Mutational analysis of a nanobody designed against a DUF3791 domain-containing protein

The starting design is a nanobody (VHH) that lies against a largely helical surface of its target, a DUF3791 domain-containing protein from Eubacteriales. All structures and effects described here come from a structural model and, though plausible, have not been tested by experiment.

Target sequence: MNKINEYKMAMISIFEEKYGWSEIQAQKAIKDYDFQNAVKKCNYVALHDDPEVWVDAIYDWVNNRHELLEM

Starting nanobody: QVQLVESGGGLVQPGGSLRLSCAASGSDISDSTMGWYRQAPGKQRELVAHITSSGSTDYADSVKGRFTISRDNAKNTVYLQMNSLKPEDTAVYYCNELNPWYRSGSGSSVGYYDSWGQGTQVTVSS

Structure prediction before any mutation:
Amino acid sequence: MNKINEYKMAMISIFEEKYGWSEIQAQKAIKDYDFQNAVKKCNYVALHDDPEVWVDAIYDWVNNRHELLEM
Amino acid sequence: QVQLVESGGGLVQPGGSLRLSCAASGSDISDSTMGWYRQAPGKQRELVAHITSSGSTDYADSVKGRFTISRDNAKNTVYLQMNSLKPEDTAVYYCNELNPWYRSGSGSSVGYYDSWGQGTQVTVSS
């Protein structure tokens, strides 16, 4: 298992524990957010940070999609 | 400054087709997740389709098999081909760019930029 996959598994666990999401919801959000490309753009430096920082950003993005309807 | 400009909307009969375009300027969409959303009067804006930087797509159940999202990074443009249109597809269609970012260093942070177009009206009426 490569480091990015191990990092994604940690993210999924945090989505489950912190926000009560299912594994399927977490995997979909990570893919839809294009996490893989975002990490590639920083030459994988982000993998040295706490996965929770990404989880919180993705969670915020998913929830703000509903809030954009009020603009 | 990022600008997204939708075009291709209009009036069409049920069963007809339209192709929407979203031309981006001020950013390179090749690294972005691009999406189409729609909003009918009195309803919440809903996701119609999105396409990631690698080309992976997802669709709302109500449009699967009828709509196709695609991107042409060389033209900095995303498209929505809409076939077999129904009256319930009537809405303003919005283009969206999601650009995730990461800033390393002391106090590392992550986030994203959302950009939206002005919308293009699609009306499906007999």

Residues are numbered sequentially along each chain, not by an antibody scheme. CDR3 makes most of the hydrophobic contacts. Its Leu98, Pro100 and Tyr112 gather around the target's Tyr33, with Leu98 and Tyr112 also meeting the target's Trp61, while Tyr102 and Val110 reach the patch around the target's Trp54. CDR1 and CDR2 make mainly polar contacts, including a salt bridge from Asp58 to the target's Lys28. Each variant is compared with the parent, meaning the best design up to that point.

1. With Val110Ser, in CDR3, predicted affinity is higher. Serine keeps the contacts that valine made with the target's Val53 and Trp54. Nearby, the binder's Ser108 comes to rest against the target's Asp49, while its Thr33 loses a hydrogen bond to the backbone of the target's Asp32. The smaller side chain may let the loop settle more comfortably, although the contacts give no firm explanation. This variant becomes the parent.

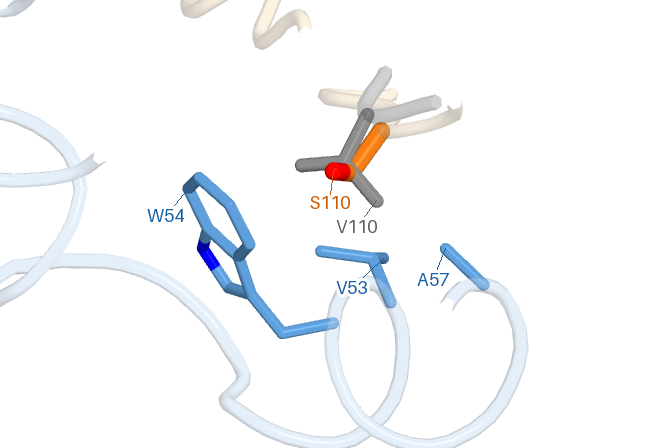
Val110Ser beside the target's Val53, Trp54 and Ala57, with the old side chain in gray, the new one in orange and target residues in blue. Only one of the repeated predictions is pictured each time, with dashes for its possible hydrogen bonds; the text counts only contacts that most of the models share.

2. Ser108Asp and Asp114Lys, both in CDR3, are together predicted to be severely damaging. In the parent, Ser108 lies against the target's Asp49, and Asp114 only grazes the target's Trp61. The variant cannot be placed reliably on the target, so its contacts are unknown. Repulsion between the new aspartate and the target's Asp49 is plausible, but cannot be separated from the charge reversal at position 114. Neither mutation is kept.

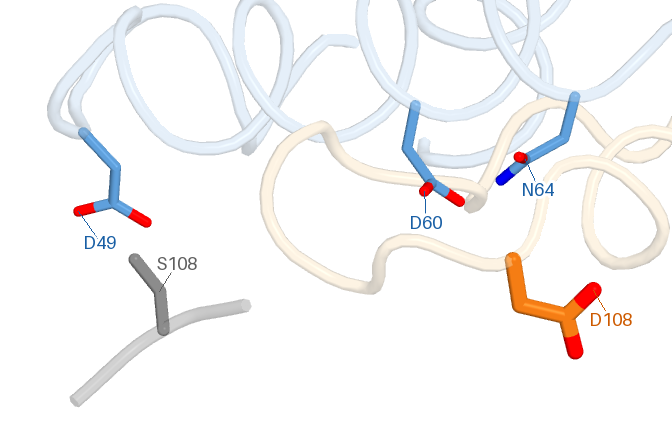
Ser108Asp, with the variant laid onto the earlier design's pose, shown with the target's Asp49, Asp60 and Asn64.

3. When Tyr102Phe is combined with Asp114Tyr, predicted binding is weaker. The binder's Tyr102 sits among the target's Cys42, Ala46, Asp49 and Trp54 and hydrogen bonds to that aspartate. Phenylalanine lacks the hydroxyl and holds no lasting contact, which suggests that the bond helps to seat the ring. The new Tyr114 gains a hydrogen bond to the target's Trp61, but the pair is still a net loss and is discarded.

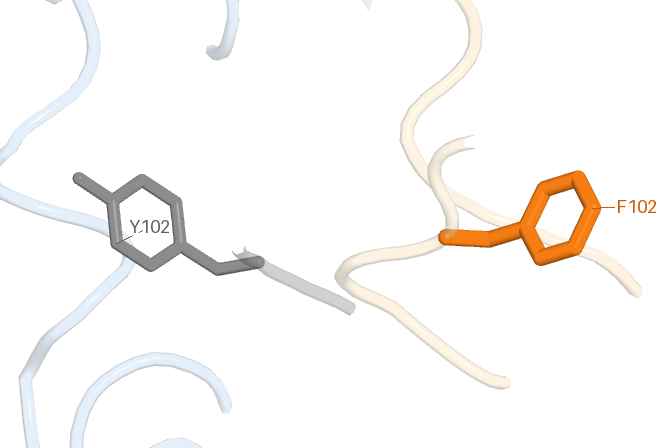
Tyr102Phe, with the old binder laid onto the new pose and no target residue near enough to be drawn.

4. On introducing Thr33Arg in CDR1 and Ser54Asp in CDR2, the modelled interface improves greatly. Thr33 only skimmed the target's Asp32, Tyr33 and Asp34, whereas the long arginine reaches the target's Trp61, the kind of aromatic surface that arginine often favors. Ser54 had no consistent partner, and aspartate forms a salt bridge with the target's Lys31. The nanobody also repositions. Its framework Tyr37 now touches and hydrogen bonds to the target's His66, and its Gln44 meets the target's Arg65, while its Arg45 leaves the target's Leu69. Either mutation, or both, may account for the gain, and both pass into the new parent.

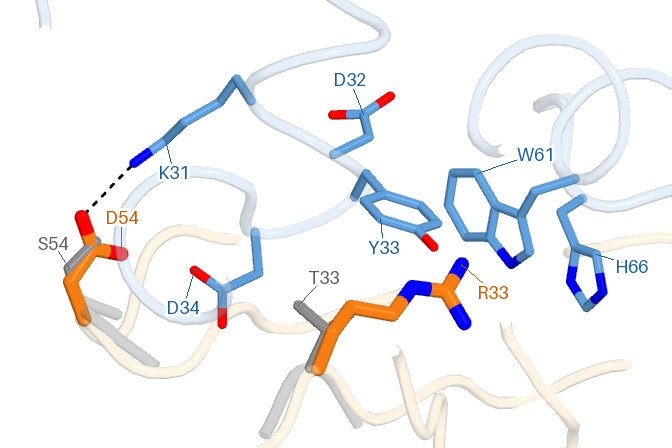
Thr33Arg and Ser54Asp with the target's Lys31, Asp32, Tyr33, Asp34, Trp61 and His66.

5. Gly111Asp, in CDR3, has a strongly negative predicted effect. The glycine backbone hydrogen bonds to the target's Tyr33, whereas aspartate makes no persistent contact. The binder's neighboring Ser110 also lets go of the target's Val53 and Trp54, and its Gln44 loses the target's Arg65. The loop probably approaches too closely here to accommodate a charged side chain. Glycine stays.

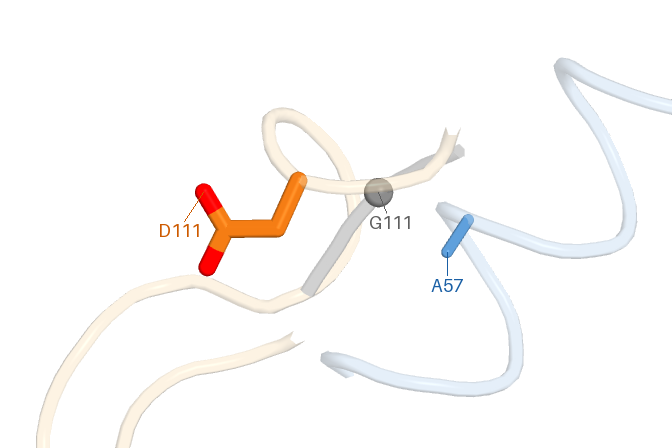
Gly111Asp near the target's Ala57.

6. Ser56Gly, in CDR2, is predicted to be tolerated, with essentially no change. Although this serine hydrogen bonded to the target's Lys31 in the starting design, it only brushes that lysine in the current parent, and glycine does the same. The side chain therefore seems to contribute little. With nothing gained, the parent is retained.

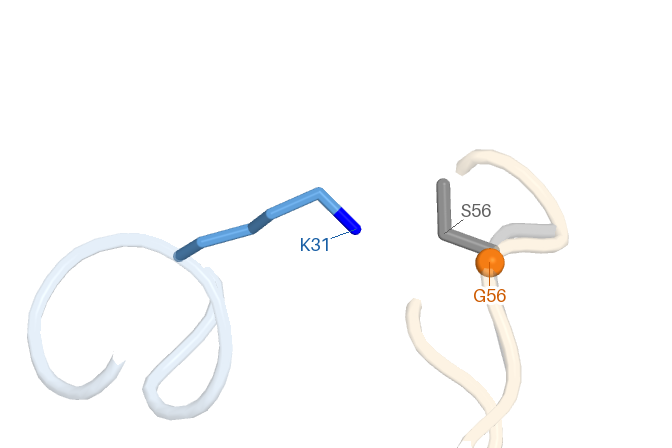
Ser56Gly next to the target's Lys31.

7. Asp54Trp together with Asp114Gln gives a much lower predicted affinity. In the parent, Asp54 pairs with the target's Lys31, and Asp114 now hydrogen bonds to the target's His66. The model finds no dependable arrangement for the variant. Removing two carboxylates that each have a partner, and replacing one with a bulky ring, is a likely cause, though the share of each mutation is unknown. Both are rejected.

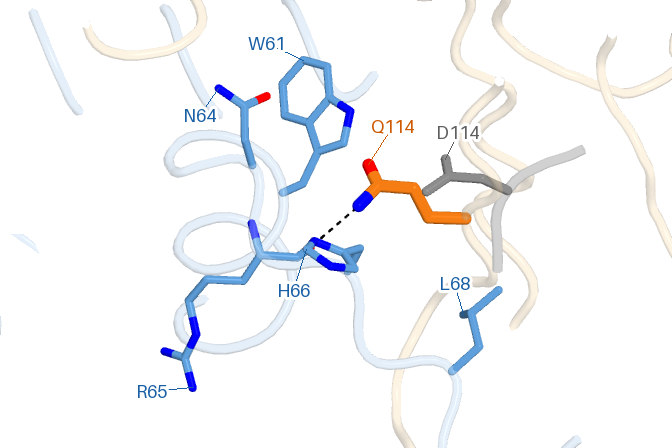
Asp114Gln with the target's Trp61, Asn64, Arg65, His66 and Leu68.

8. For Tyr112Phe, in CDR3, predicted binding is far weaker. Both rings lie against the target's Tyr33, Asp60 and Trp61, and the one contact lost is between the binder's Tyr102 and the target's Val45. So small a difference does not explain the size of the effect. The hydroxyl may suit the polar edge of this site, since Tyr112 hydrogen bonded to the target's Asp60 and Asn64 in the starting design, but those bonds are not evident in the parent. Tyrosine is kept.

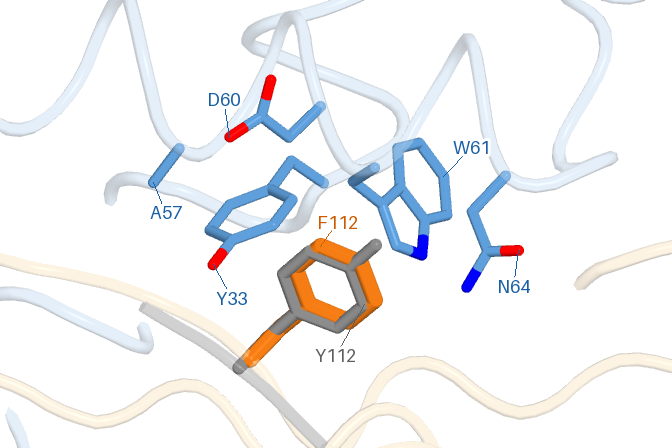
Tyr112Phe among the target's Tyr33, Ala57, Asp60, Trp61 and Asn64.

9. With Ser104Thr and Asp114Asn, both in CDR3, the modelled interface deteriorates sharply. Position 104 stays marginal, with serine glancing off the target's Val45 and Asp49 and threonine off the valine alone. Asparagine at 114 gives up the hydrogen bond to the target's His66 and just reaches the target's Trp61. The nanobody moves, its Tyr37 and Gln44 disengage from the target's His66 and Arg65, and its Arg33 ends up near that similarly charged arginine. The carboxylate may help to hold the framework in place, but the threonine could also be responsible. The parent is unchanged.

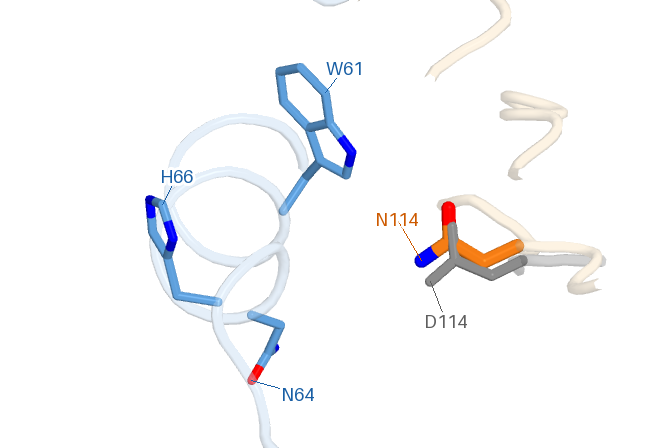
Asp114Asn with the target's Trp61, Asn64 and His66.

10. Pairing Ser56Gly with Asp114Phe is predicted to be highly damaging. Gly56 loses even the faint contact with the target's Lys31. Phe114 leans on the target's Trp61 instead of bonding to its His66, and the binder's Tyr37 and Gln44 again lose the target's His66 and Arg65. Because Ser56Gly alone was neutral, the loss most likely comes from Asp114Phe. An added aromatic contact apparently cannot replace the polar link, and the pair is dropped.

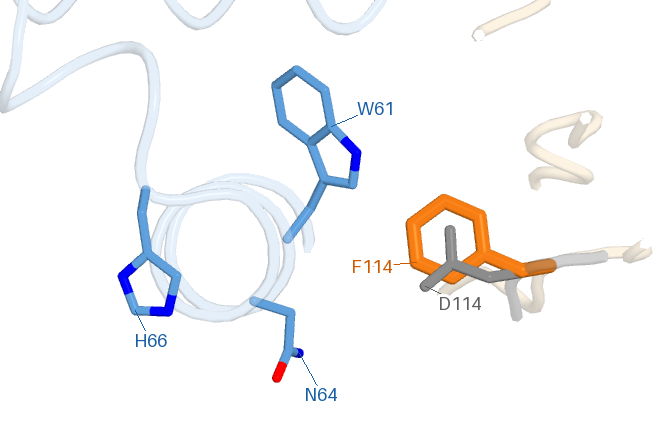
Asp114Phe with the target's Trp61, Asn64 and His66.

11. Two conservative mutations, Asp54Glu in CDR2 and Leu98Ile in CDR3, leave predicted affinity far lower. Glutamate keeps the charge but loses the salt bridge to the target's Lys31, and only skims the target's Gln36. Isoleucine still meets the target's Tyr33 and Trp61, as leucine did, and the binder's Arg33 gains a contact with the target's Asp34. The lost bridge suggests that side-chain length matters at 54, although the different branching of isoleucine may also fit less well. Neither is adopted.

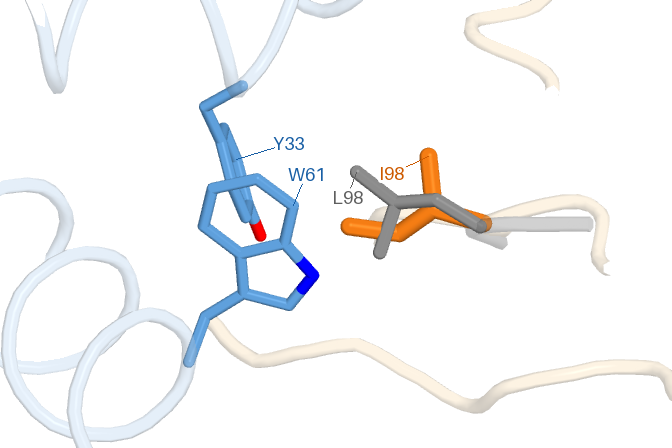
Leu98Ile against the target's Tyr33 and Trp61.

12. For Asn96Gly with Leu98Met, at the base of CDR3, the predicted effect is strongly negative. The parent's Asn96 is only just in reach of the target's His66, while Leu98 rests on the target's Tyr33 and Trp61. No trustworthy complex emerges for the variant. Glycine could loosen the base of the loop, and the more flexible methionine could fit the two rings poorly, but these explanations cannot be told apart. The parent stands.

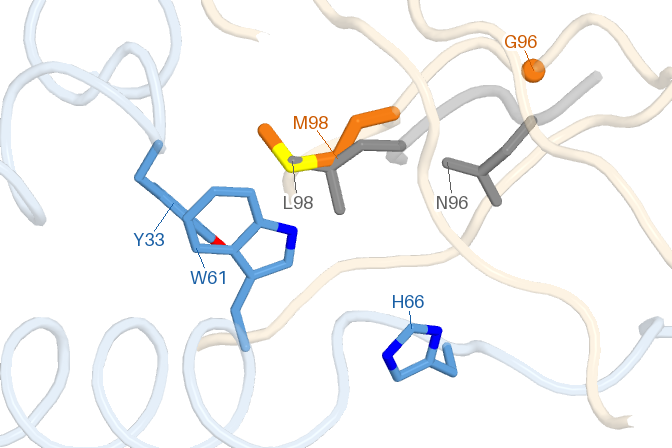
Leu98Met and Asn96Gly with the target's Tyr33, Trp61 and His66.

13. Tyr59Glu, at the end of CDR2, leaves predicted binding about the same. Tyrosine has no regular partner on the target, and glutamate makes only a fleeting contact with the target's Leu69. A position this peripheral can apparently accept very different chemistry. The mutation is not carried forward.

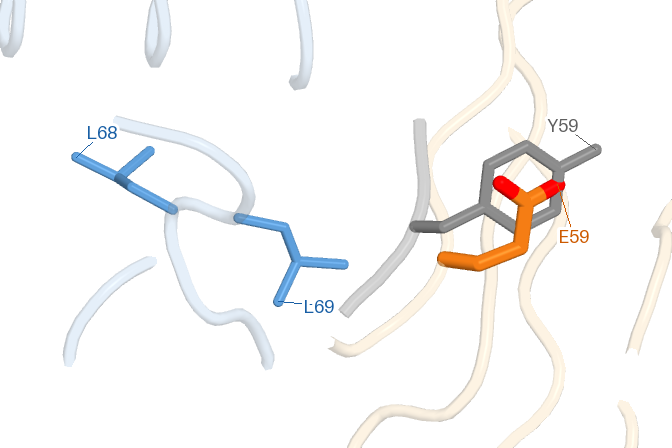
Tyr59Glu near the target's Leu68 and Leu69.

14. Under Tyr102Val and Ser110Glu, both in CDR3, the modelled interface deteriorates markedly. Tyr102 loses its whole site, comprising the target's Cys42, Val45, Ala46 and Trp54 and the hydrogen bond to its Asp49. Glu110 likewise abandons the target's Val53 and Trp54. The binder's Trp101 moves onto the target's Ala46 and Trp54, and its Pro100 gains a backbone hydrogen bond to the target's Tyr33, but these do not compensate. Valine is probably too short for the tyrosine site, and glutamate poorly suited to a nonpolar patch. Both are set aside.

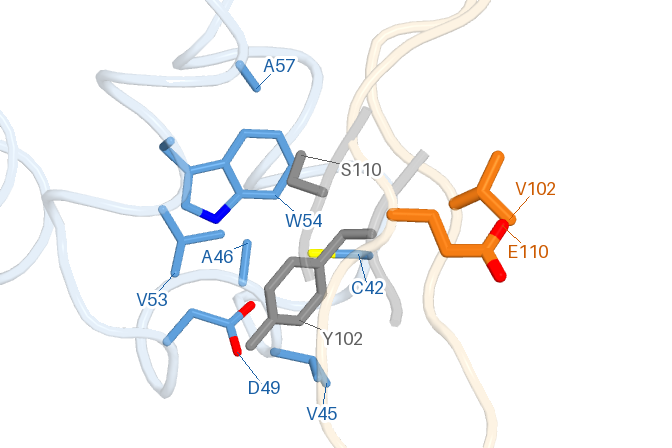
Tyr102Val and Ser110Glu with the target's Cys42, Val45, Ala46, Asp49, Val53, Trp54 and Ala57.

15. Asp58Tyr in CDR2, combined with Tyr112Phe in CDR3, makes predicted binding much weaker. Tyrosine at 58 removes a negative charge from beside the target's Asp32, but forfeits the salt bridge to the target's Lys28, only grazing that lysine and the target's Glu70. Phe112 keeps the tyrosine's three neighbors. The binder's Ser32 gains a hydrogen bond to the target's Lys41, while its Gln44 loses the target's Arg65 and its Asp114 and Trp116 lose the target's His66. Since Tyr112Phe was very costly alone, the effect of Asp58Tyr remains uncertain. Neither is retained.

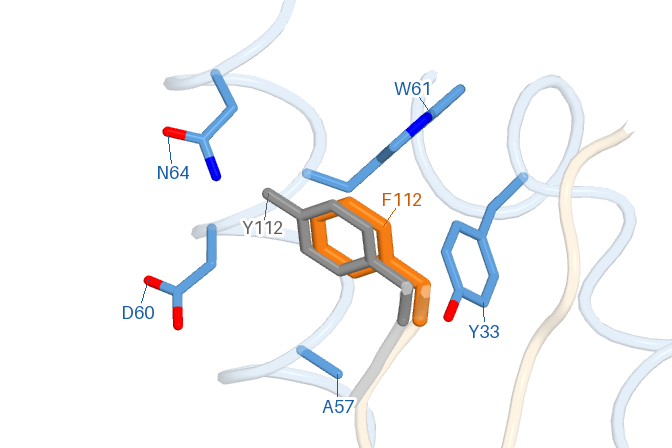
Tyr112Phe with the target's Tyr33, Ala57, Asp60, Trp61 and Asn64.

16. Ser104Leu, in CDR3, lowers predicted affinity substantially. Leucine makes a full contact with the target's Val45, where serine only brushed that valine and the target's Asp49. Across the interface, however, the binder's Tyr37 and Gln44 lose the target's His66 and Arg65, as they did in the variant carrying Thr104. A larger side chain here may gain local contact at the expense of the overall fit. Serine remains.

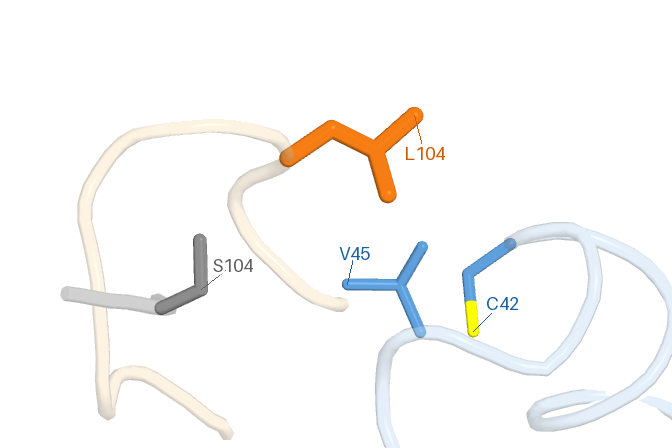
Ser104Leu, with the old binder laid onto the new pose, beside the target's Cys42 and Val45.

The best design overall is variant 4, which carries Val110Ser, Thr33Arg and Ser54Asp. Its interface is modelled with confidence, and its predicted binding is much stronger than that of the starting design.

Final nanobody: QVQLVESGGGLVQPGGSLRLSCAASGSDISDSRMGWYRQAPGKQRELVAHITSDGSTDYADSVKGRFTISRDNAKNTVYLQMNSLKPEDTAVYYCNELNPWYRSGSGSSSGYYDSWGQGTQVTVSS

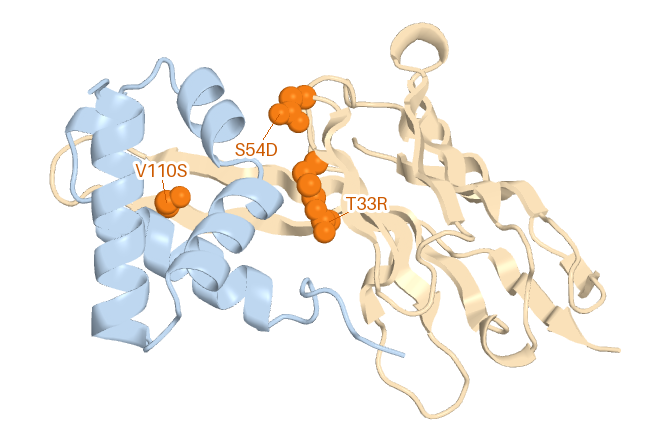
The whole final complex, with the target in pale blue, the binder in pale orange and the side chains that differ from the start as orange spheres.

Against this target, the predictions favor a binder whose CDR3 covers two hydrophobic patches. Around the target's Tyr33 and Trp61, they favor leucine at 98, glycine at 111 and tyrosine over phenylalanine at 112. Around the target's Trp54, they favor a tyrosine at 102 that can bond to the target's Asp49, and a small serine at 110. Arginine at 33 and aspartate at 54, predicted to be advantageous as a pair, reach the target's Trp61 and Lys31. Aspartate at 114 bonds to the target's His66 and appears to support the framework contacts of the binder's Tyr37 and Gln44. Binder positions 56 and 59 accept the substitutions tried.

The predictions argue against bulk at binder position 104, a charged side chain at 111 and replacement of Asp114. With less certainty, because these mutations came in pairs, they also disfavor acidic residues at 108 and 110, a longer side chain at 54 and loss of the salt bridge at 58.